# Tuning a minibinder against an archaeal flavodoxin-like protein

The target was a flavodoxin-like domain-containing protein from a Candidatus Aenigmatarchaeota archaeon, possibly just one domain of it. The site was a largely helical surface bordered by strands and loops. All structures and binding outcomes here came from model predictions, and none was measured in an assay.

Target sequence: MKIIMAFSSGDNSAEAIIDLLLSRSKKKFYNVKLSDVSKVKSFDIFELASLKVPDVVTEKLENRVSEMIRKGKKHLIISGQLSIITKYGYVPLINIEGCKNLNPWMIIFFDIIGSDSRGDQQSMDRQYALLLSTITESFLKTIKVDIKNINKSIKELSNIIKEMV

Starting binder, 89 residues: MRRTFRRFARQLRRLYDQIEEAAGGRRSRRIRERLEIIESLLDFIRRVLARPNPGVERFAIRIVRETIKALRRFLRRLRRGGVRDDDDN

This is the structural model for those sequences.
Amino acid sequence: MKIIMAFSSGDNSAEAIIDLLLSRSKKKFYNVKLSDVSKVKSFDIFELASLKVPDVVTEKLENRVSEMIRKGKKHLIISGQLSIITKYGYVPLINIEGCKNLNPWMIIFFDIIGSDSRGDQQSMDRQYALLLSTITESFLKTIKVDIKNINKSIKELSNIIKEMV
Amino acid sequence: MRRTFRRFARQLRRLYDQIEEAAGGRRSRRIRERLEIIESLLDFIRRVLARPNPGVERFAIRIVRETIKALRRFLRRLRRGGVRDDDDN
């Protein structure tokens, strides 16, 4: 069983990109979206102020993945934004320990053309994805995405996934 | 805060040299990746120092610290001969 993590910075573009990939391919993967896992909109002031969001989201993600494995799903792509910016600062959605437990085979970082690639959130997300890949010893791929020419990015993704399955 | 990041930069430069020395001239995929990680972190530290942002600094420190820890574990494995050369292109 192989897990891929696919991240975007600043929004949920990664979820949409993976949906598009899977809609155009013979299915071997399931899209596990961080927005679905973290749908609990009521992170209270205590959770935000104490920076407990990563632990809460990570626990829900691990539970969801375990459920899917129990149901016989074998190849999962976890997708979503890697972090949120709050009034309390930069807050990742996945903690280090959970990423180790999920043991991804590959981490993909989408570098979307026209986004603020030098903004603080994107700079932090890029380095955090690098840290996660280092600790898990996963492959790291950075994919440049031009929204106006999305088919090129989908072809690149399709080739990467074929080589792994 | 500047002192912490400057200390990290010194540690990373030393780690770069130590990994090169322990590798003995090898440049397998795993060794190349670790040297590139150090270069990326040094560039990241320069950006953080050039444009301080309190909203990201605490987690930036954690990213750098945890990456240094992972690099030190890699160096220990490399010195014991536990890092295999990979075929990569």
């Amino acid at each position: 069983m192989k897990i891929i993590m696919a991240f975007s910075s600043g929004d949920n573009s990664a979820e949409a990109i993976i949906d598009l990939l899977l809609s155009r391919s013979k299915k071997k993967f399931y899209n596990v979206k961080l927005s679905d896992v973290s749908k609990v909109k009521s992170f209270d002031i205590f959770e935000l102020a104490s920076l407990k969001v990563p632990d809460v989201v990570t626990e829900k993600l691990e539970n969801r993945v375990s459920e899917m494995i129990r149901k016989g799903k074998k190849h999962l792509i976890i997708s979503g934004q890697l972090s949120i910016i709050t009034k309390y600062g930069y807050v990742p959605l996945i903690n280090i320990e959970g990423c180790k437990n999920l043991n991804p085979w590959m981490i993909i970082f989408f570098d979307i053309i026209g986004s603020d690639s030098r903004g603080d959130q994107q700079s932090m997300d890029r380095q955090y994805a690098l840290l996660l890949s280092t600790i898990t010893e996963s492959f790291l791929k950075t994919i440049k995405v031009d929204i106006k020419n999305i088919n090129k990015s989908i072809k690149e993704l399709s080739n990467i996934i074929k080589e792994m399955v | 805060m500047r002192r912490t990041f400057r200390r990290f930069a010194r540690q990373l430069r030393r780690l770069y040299d130590q990994i090169e020395e322990a590798a003995g001239g090898r440049r397998s995929r795993r060794i190349r990746e670790r040297l590139e990680i150090i270069e990326s972190l040094l560039d990241f530290i320069r950006r953080v120092l050039a444009r301080p942002n309190p909203g990201v600094e605490r987690f930036a420190i954690r990213i750098v610290r945890e990456t240094i820890k992972a690099l030190r574990r890699f160096l220990r494995r490399l010195r014991r001969g536990g890092v295999r050369d990979d075929d990569d292109n």

The binder faced the site with its second and third helices. Every mutation was made in the binder, on the best design so far, which I call the baseline.

## 1. Positions 44 and 63

Phenylalanine 44 to histidine with isoleucine 63 to valine yielded a binder predicted to grip the target far less firmly than the baseline. Phe44, on helix 2, had rested against target Met124 and Gln127. Ile63, on helix 3, had touched both, plus Tyr128 and Leu131. The variant could not be placed reliably. Both mutations reduced nonpolar surface, and either could have been responsible.

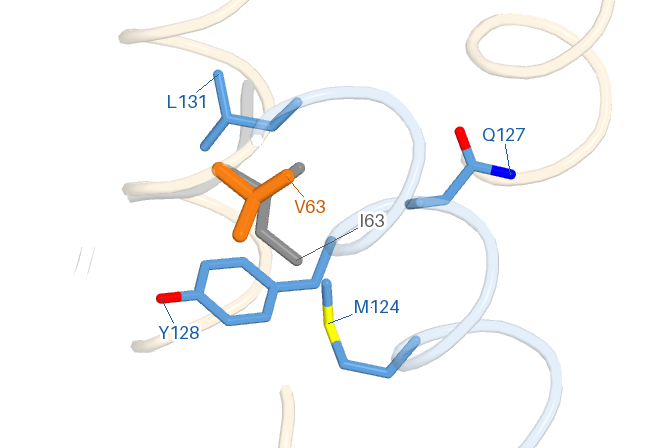
Isoleucine 63 to valine near target Met124, Gln127, Tyr128 and Leu131, with the old side chain gray, the new one orange and target residues blue. Here and below, any dashes link polar atoms that lie close in one sampled model; some don't hold up in repeat predictions, and the text doesn't count them.

## 2. Position 66

For glutamate 66 to methionine, the model predicted weaker binding. This helix 3 residue lay against target Ile96 and Leu131 both before and after. Methionine might seem a natural match for those greasy neighbors, but it found no new partner, and the contacts did not explain the decline.

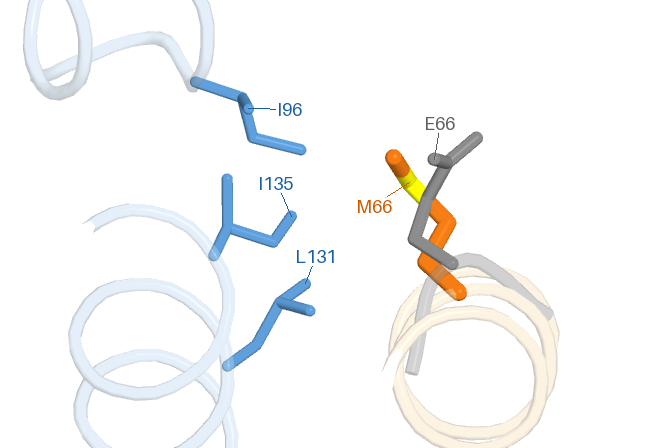
Glutamate 66 to methionine beside target Ile96, Leu131 and Ile135.

## 3. Positions 44 and 47

With phenylalanine 44 to lysine and arginine 47 to tyrosine, both on helix 2, the predicted hold was much looser than the baseline's. Arg47 had sat near the like charges of target Arg118 and Arg126. Tyrosine removed that charge, but lysine introduced another where a ring had covered target Met124, which may have outweighed any relief. No dependable binding position emerged.

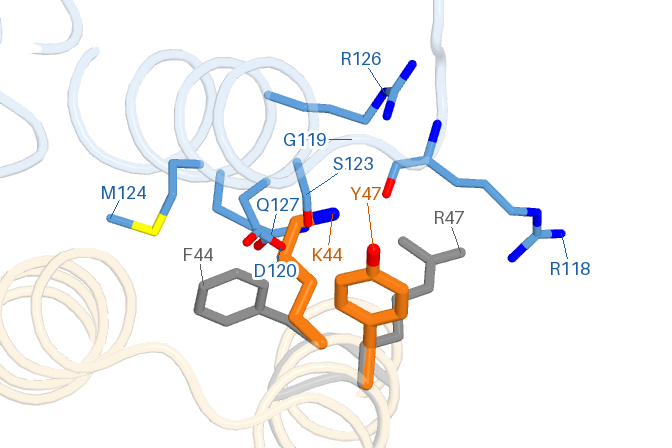
Phenylalanine 44 to lysine and arginine 47 to tyrosine, overlaid on the earlier pose near target Arg118, Met124, Arg126 and Gln127.

## 4. Position 33

Glutamate 33 to lysine gave a binder expected to grip about as firmly as the baseline. On helix 2, Glu33 had lacked a steady partner, whereas lysine hydrogen-bonded to target Ser133 and the Ser138 backbone. Binder Asn89 also bonded to the backbone of target Glu137. The extra bonds brought no clear benefit, so the mutation was not kept.

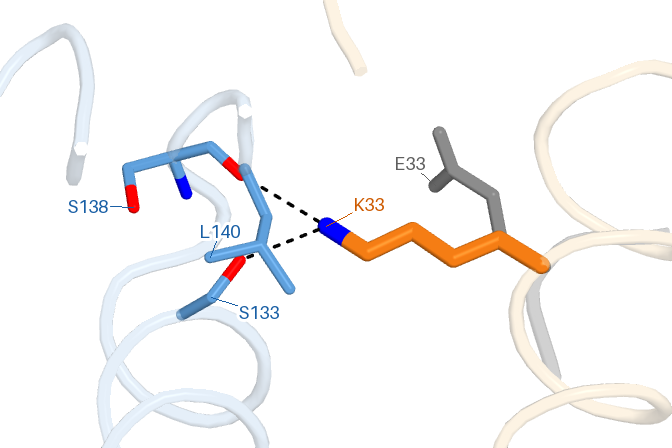
Glutamate 33 to lysine near target Ser133, Ser138 and Leu140.

## 5. Position 44

Phenylalanine 44 to glutamine sharply impaired predicted binding. The ring had covered target Met124 and Gln127, and with a flexible amide in its place the model could not dock the binder convincingly. Because this mutation came alone, it showed that the starting interface depended on Phe44, probably for its broad nonpolar face.

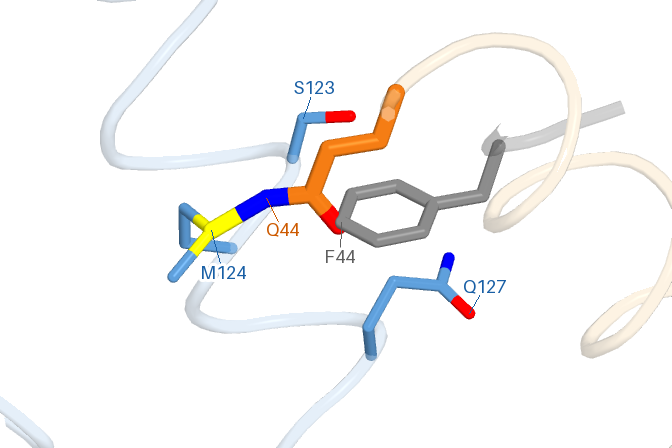
Phenylalanine 44 to glutamine near target Ser123, Met124 and Gln127.

## 6. Positions 47 and 77

Against the baseline, arginine 47 to glutamine with arginine 77 to glutamine had a far looser modelled hold. Gln47 traded an awkward position near target arginines for a hydrogen bond to target Ser123. On helix 3, Gln77 lost the salt bridge to target Glu137, although binder Arg30 formed one instead. Losing the original bridge was a plausible cause, but the pairing left that open.

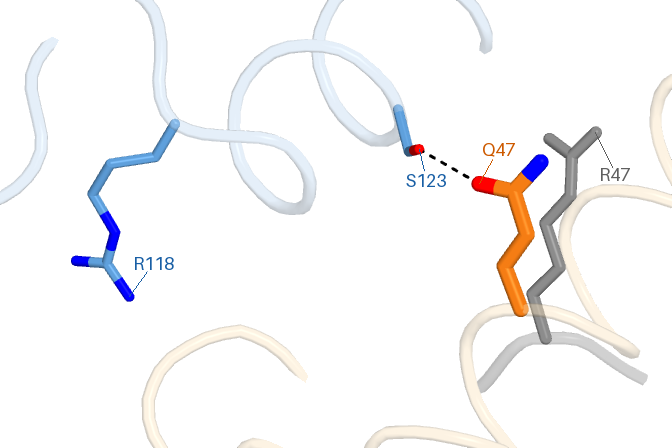
Arginine 47 to glutamine beside target Arg118 and Ser123.

## 7. Position 56

Valine 56 to alanine produced a binder predicted to grip much less firmly. Val56, early in helix 3, had leaned on target Met124. Alanine's lone methyl group probably left too little to cover it, and the resulting complex was too uncertain to read.

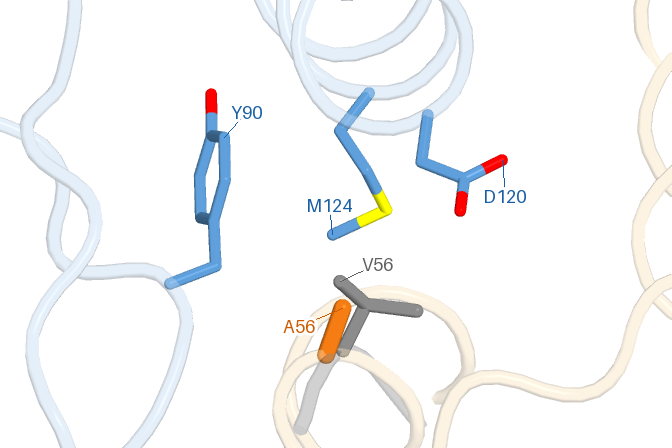
Valine 56 to alanine near target Tyr90, Asp120 and Met124.

## 8. Positions 41 and 63

For leucine 41 to threonine with isoleucine 63 to serine, the model returned severely impaired binding. Leu41, on helix 2, had only grazed target Gln127, while Ile63 had nestled among target Met124, Gln127, Tyr128 and Leu131. No trustworthy arrangement remained. I would suspect the small, polar serine in that mostly hydrophobic spot, though it was not tested alone.

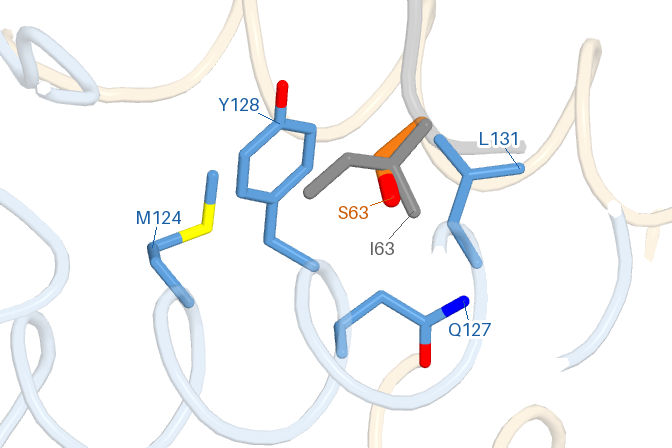
Isoleucine 63 to serine among target Met124, Gln127, Tyr128 and Leu131.

## 9. Position 77

The arginine 77 to tyrosine variant's predicted hold was far looser than the baseline's. Neutral tyrosine could not reproduce the salt bridge to target Glu137, and the binder's placement became uncertain. Together with trial 6, this suggested that the starting design relied on a positive charge here.

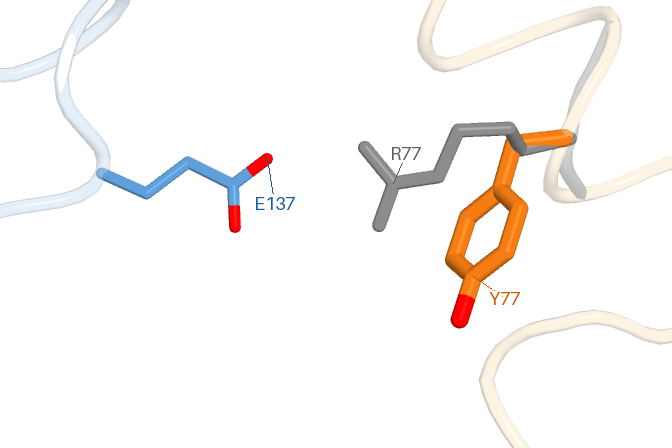
Arginine 77 to tyrosine, overlaid on the earlier pose beside target Glu137.

## 10. Position 59

Phenylalanine 59 to leucine yielded a much weaker predicted grip. From helix 3, Phe59 had spanned target Tyr90, Pro92, Met124 and Tyr128, and the leucine variant had no credible docking. Being hydrophobic was apparently not enough, perhaps because a branched side chain fitted poorly among the target's rings.

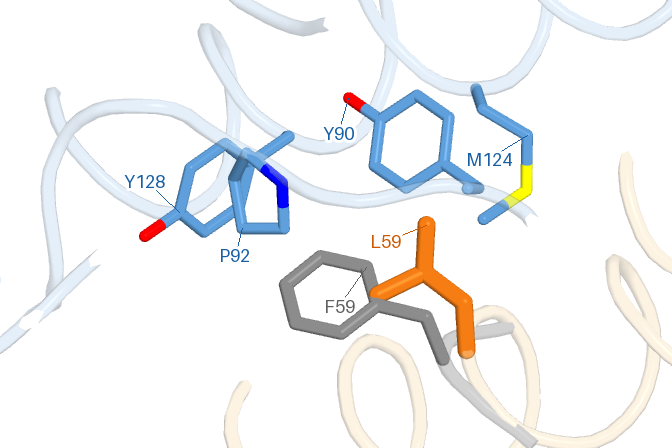
Phenylalanine 59 to leucine, overlaid on the earlier pose near target Tyr90, Pro92, Met124 and Tyr128.

## 11. Positions 41 and 56

Leucine 41 to threonine with valine 56 to methionine improved predicted binding. Thr41 turned a glancing contact with target Gln127 into a hydrogen bond. Met56 kept valine's contact with target Met124 and also reached Ile85, Tyr90 and Asp120, as a longer, flexible side chain could. Either or both may have helped, and the pair went into the new baseline.

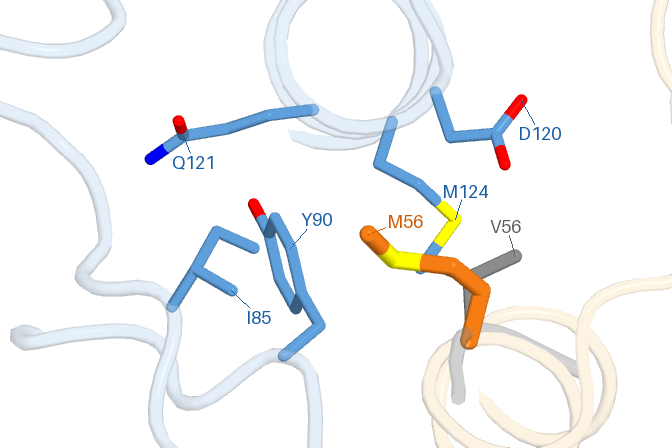
Valine 56 to methionine among target Ile85, Tyr90, Asp120 and Met124.

## 12. Positions 30 and 59

Judged against that baseline, arginine 30 to tyrosine with phenylalanine 59 to isoleucine had a much looser computed hold. On helix 2, residue 30 exchanged its salt bridge with target Glu137 for contact with Phe139. Ile59 retained target Tyr90 and Met124 but lost Pro92 and Tyr128. The backbone hydrogen bond between binder Gly55 and target Tyr90 also disappeared. The lost charge and the branched residue were both suspects.

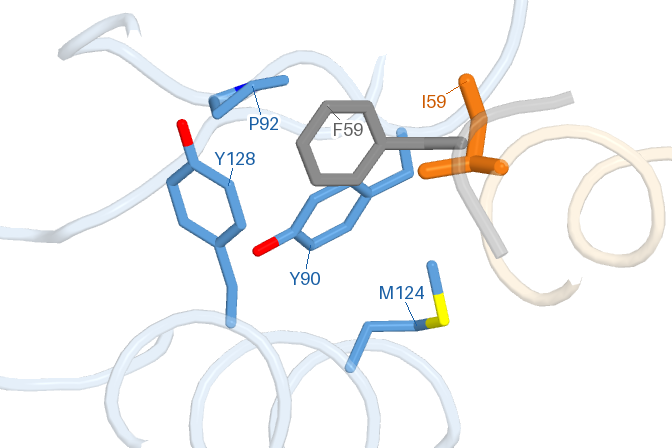
Phenylalanine 59 to isoleucine near target Tyr90, Pro92, Met124 and Tyr128.

## 13. Position 44

Phenylalanine 44 to asparagine gave a binder expected to grip less firmly. The short amide still touched target Gln127 but no longer reached Met124. Binder Asn53, in the loop between the helices, lost its hydrogen bond to target Asp120, and binder Met56 lost target Ile85. Removing the ring seemed to loosen that whole end of the interface.

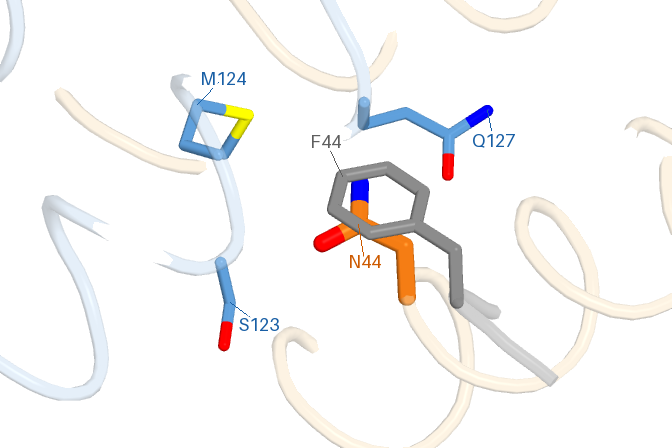
Phenylalanine 44 to asparagine near target Ser123, Met124 and Gln127.

## 14. Positions 55 and 59

The prediction for glycine 55 to tyrosine with phenylalanine 59 to leucine was greatly impaired binding. At the start of helix 3, Tyr55 touched target Tyr88 but gave up glycine's backbone bond to Tyr90, possibly because its bulk prevented a close approach. Leu59 kept target Tyr90, Pro92 and Met124 but missed Tyr128. Leucine had already fared badly alone, so Tyr55's share was unclear.

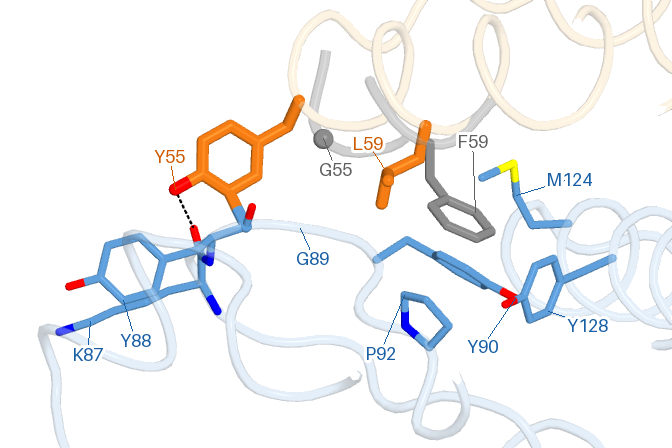
Glycine 55 to tyrosine and phenylalanine 59 to leucine near target Tyr88, Tyr90, Pro92, Met124 and Tyr128.

## 15. Position 33

With glutamate 33 to lysine, the modelled hold was firmer than the baseline's. Where glutamate had no steady contact, lysine bonded to target Ser133 and the Ser138 backbone, as in trial 4, and now also lay along Ser133 and Thr134. Neighboring binder Arg34 gained a salt bridge to target Glu137, plus packing and a backbone hydrogen bond at Thr134. The baseline containing Thr41 and Met56 may have seated helix 2 better for these interactions. Lys33 was carried forward.

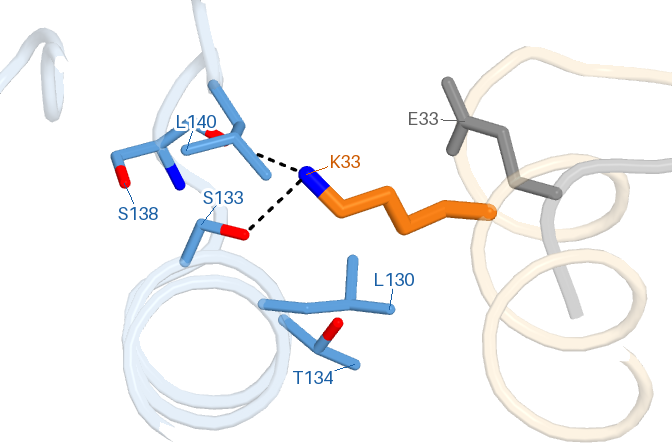
Glutamate 33 to lysine near target Ser133, Thr134 and Ser138.

## 16. Position 59

Phenylalanine 59 to histidine yielded a binder predicted to grip about as firmly as the updated baseline. Histidine stayed against target Tyr90 and Pro92 but lost Met124 and Tyr128. Its flat ring may have suited the spot, or the strengthened interface may have become more forgiving. The baseline kept Phe59.

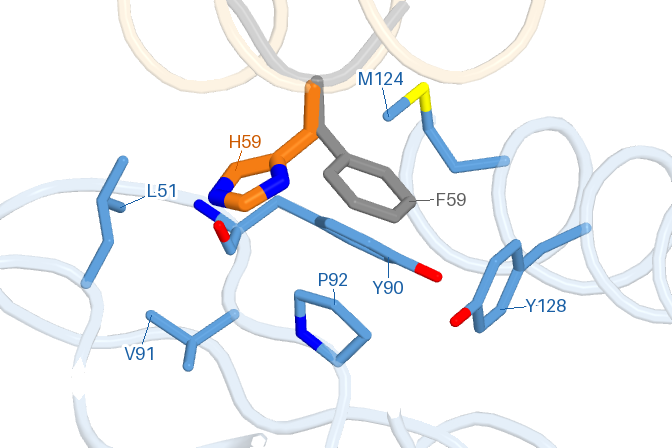
Phenylalanine 59 to histidine near target Tyr90, Pro92, Met124 and Tyr128.

## 17. Positions 44 and 59

Phenylalanine 44 to threonine with phenylalanine 59 to methionine left predicted binding essentially unaltered. Both residues lost target Met124. Thr44 added a hydrogen bond to target Gln127, while unbranched Met59 still reached Tyr90, Pro92 and Tyr128. Binder Lys33 gained a bond to the backbone of target Ser133, but binder Arg47, Asn53 and Gly55 lost their hydrogen bonds. The contacts did not fully explain this tolerance, and neither mutation was kept.

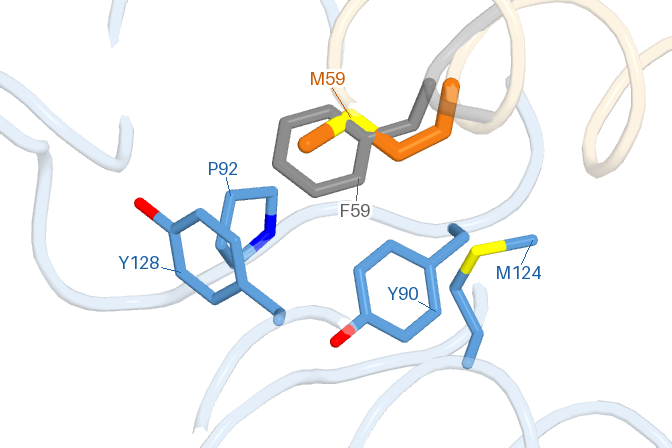
Phenylalanine 59 to methionine near target Tyr90, Pro92, Met124 and Tyr128.

## 18. Positions 29 and 66

Compared with the baseline, arginine 29 to tyrosine with glutamate 66 to proline had a far looser predicted hold. On helix 2, Tyr29 kept arginine's contact with target Phe139 and added a hydrogen bond to the Leu140 backbone. Pro66 retained target Leu131 but lost Ile96, while binder Lys33 and Arg34 came away from target Thr134. Proline may have distorted helix 3, though its effect was not isolated.

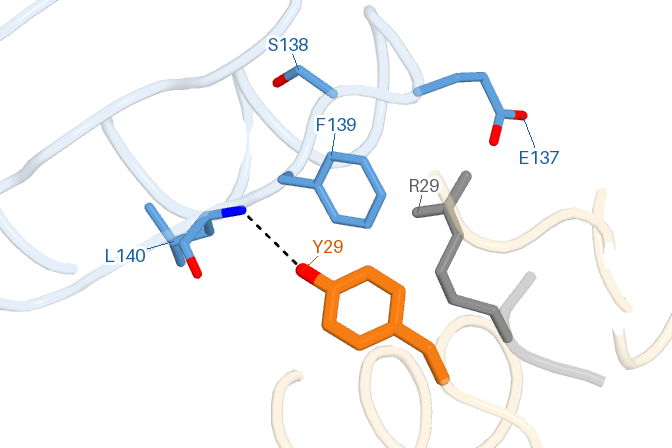
Arginine 29 to tyrosine near target Glu137, Ser138, Phe139 and Leu140.

## The final design and what this target wants

The best design came from trial 15 and combined leucine 41 to threonine, valine 56 to methionine and glutamate 33 to lysine. It was predicted to bind far better than the start, with a confidently modelled interface.

Final sequence: MRRTFRRFARQLRRLYDQIEEAAGGRRSRRIRKRLEIIESTLDFIRRVLARPNPGMERFAIRIVRETIKALRRFLRRLRRGGVRDDDDN

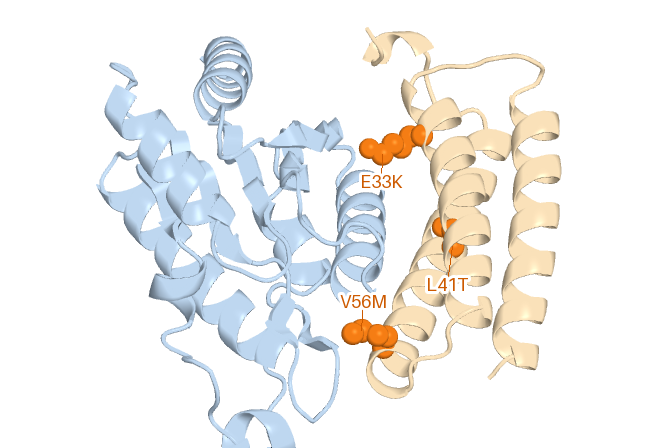
The final complex, with the target pale blue, the binder pale orange and side chains that differ from the start as orange spheres.

The predictions favored nonpolar cover around target Met124, Tyr90 and Tyr128, supplied by binder Phe44, Met56, Phe59 and Ile63. Phenylalanine was the safest choice at 44 and 59. The strongest baseline tolerated His59, or Thr44 paired with Met59, but gained nothing from them.

Around that core, the model favored polar partners: binder Ser40 and Thr41 for target Gln127, Asn53 for target Asp120, and Gly55 for the backbone of target Tyr90. It also favored long, positive side chains on helix 2, with Lys33 reaching target Ser133 and Ser138, and Arg30 and Arg34 pairing with target Glu137. Arg77 mattered in the starting design, although its bridge was absent from the final interface.

The predictions argued against alanine at binder position 56, amides at 44, leucine at 59, tyrosine at 77 and methionine at 66. Smaller residues at 63, isoleucine at 59, tyrosine at 55 and proline at 66 also looked risky, but each was tested only alongside another mutation.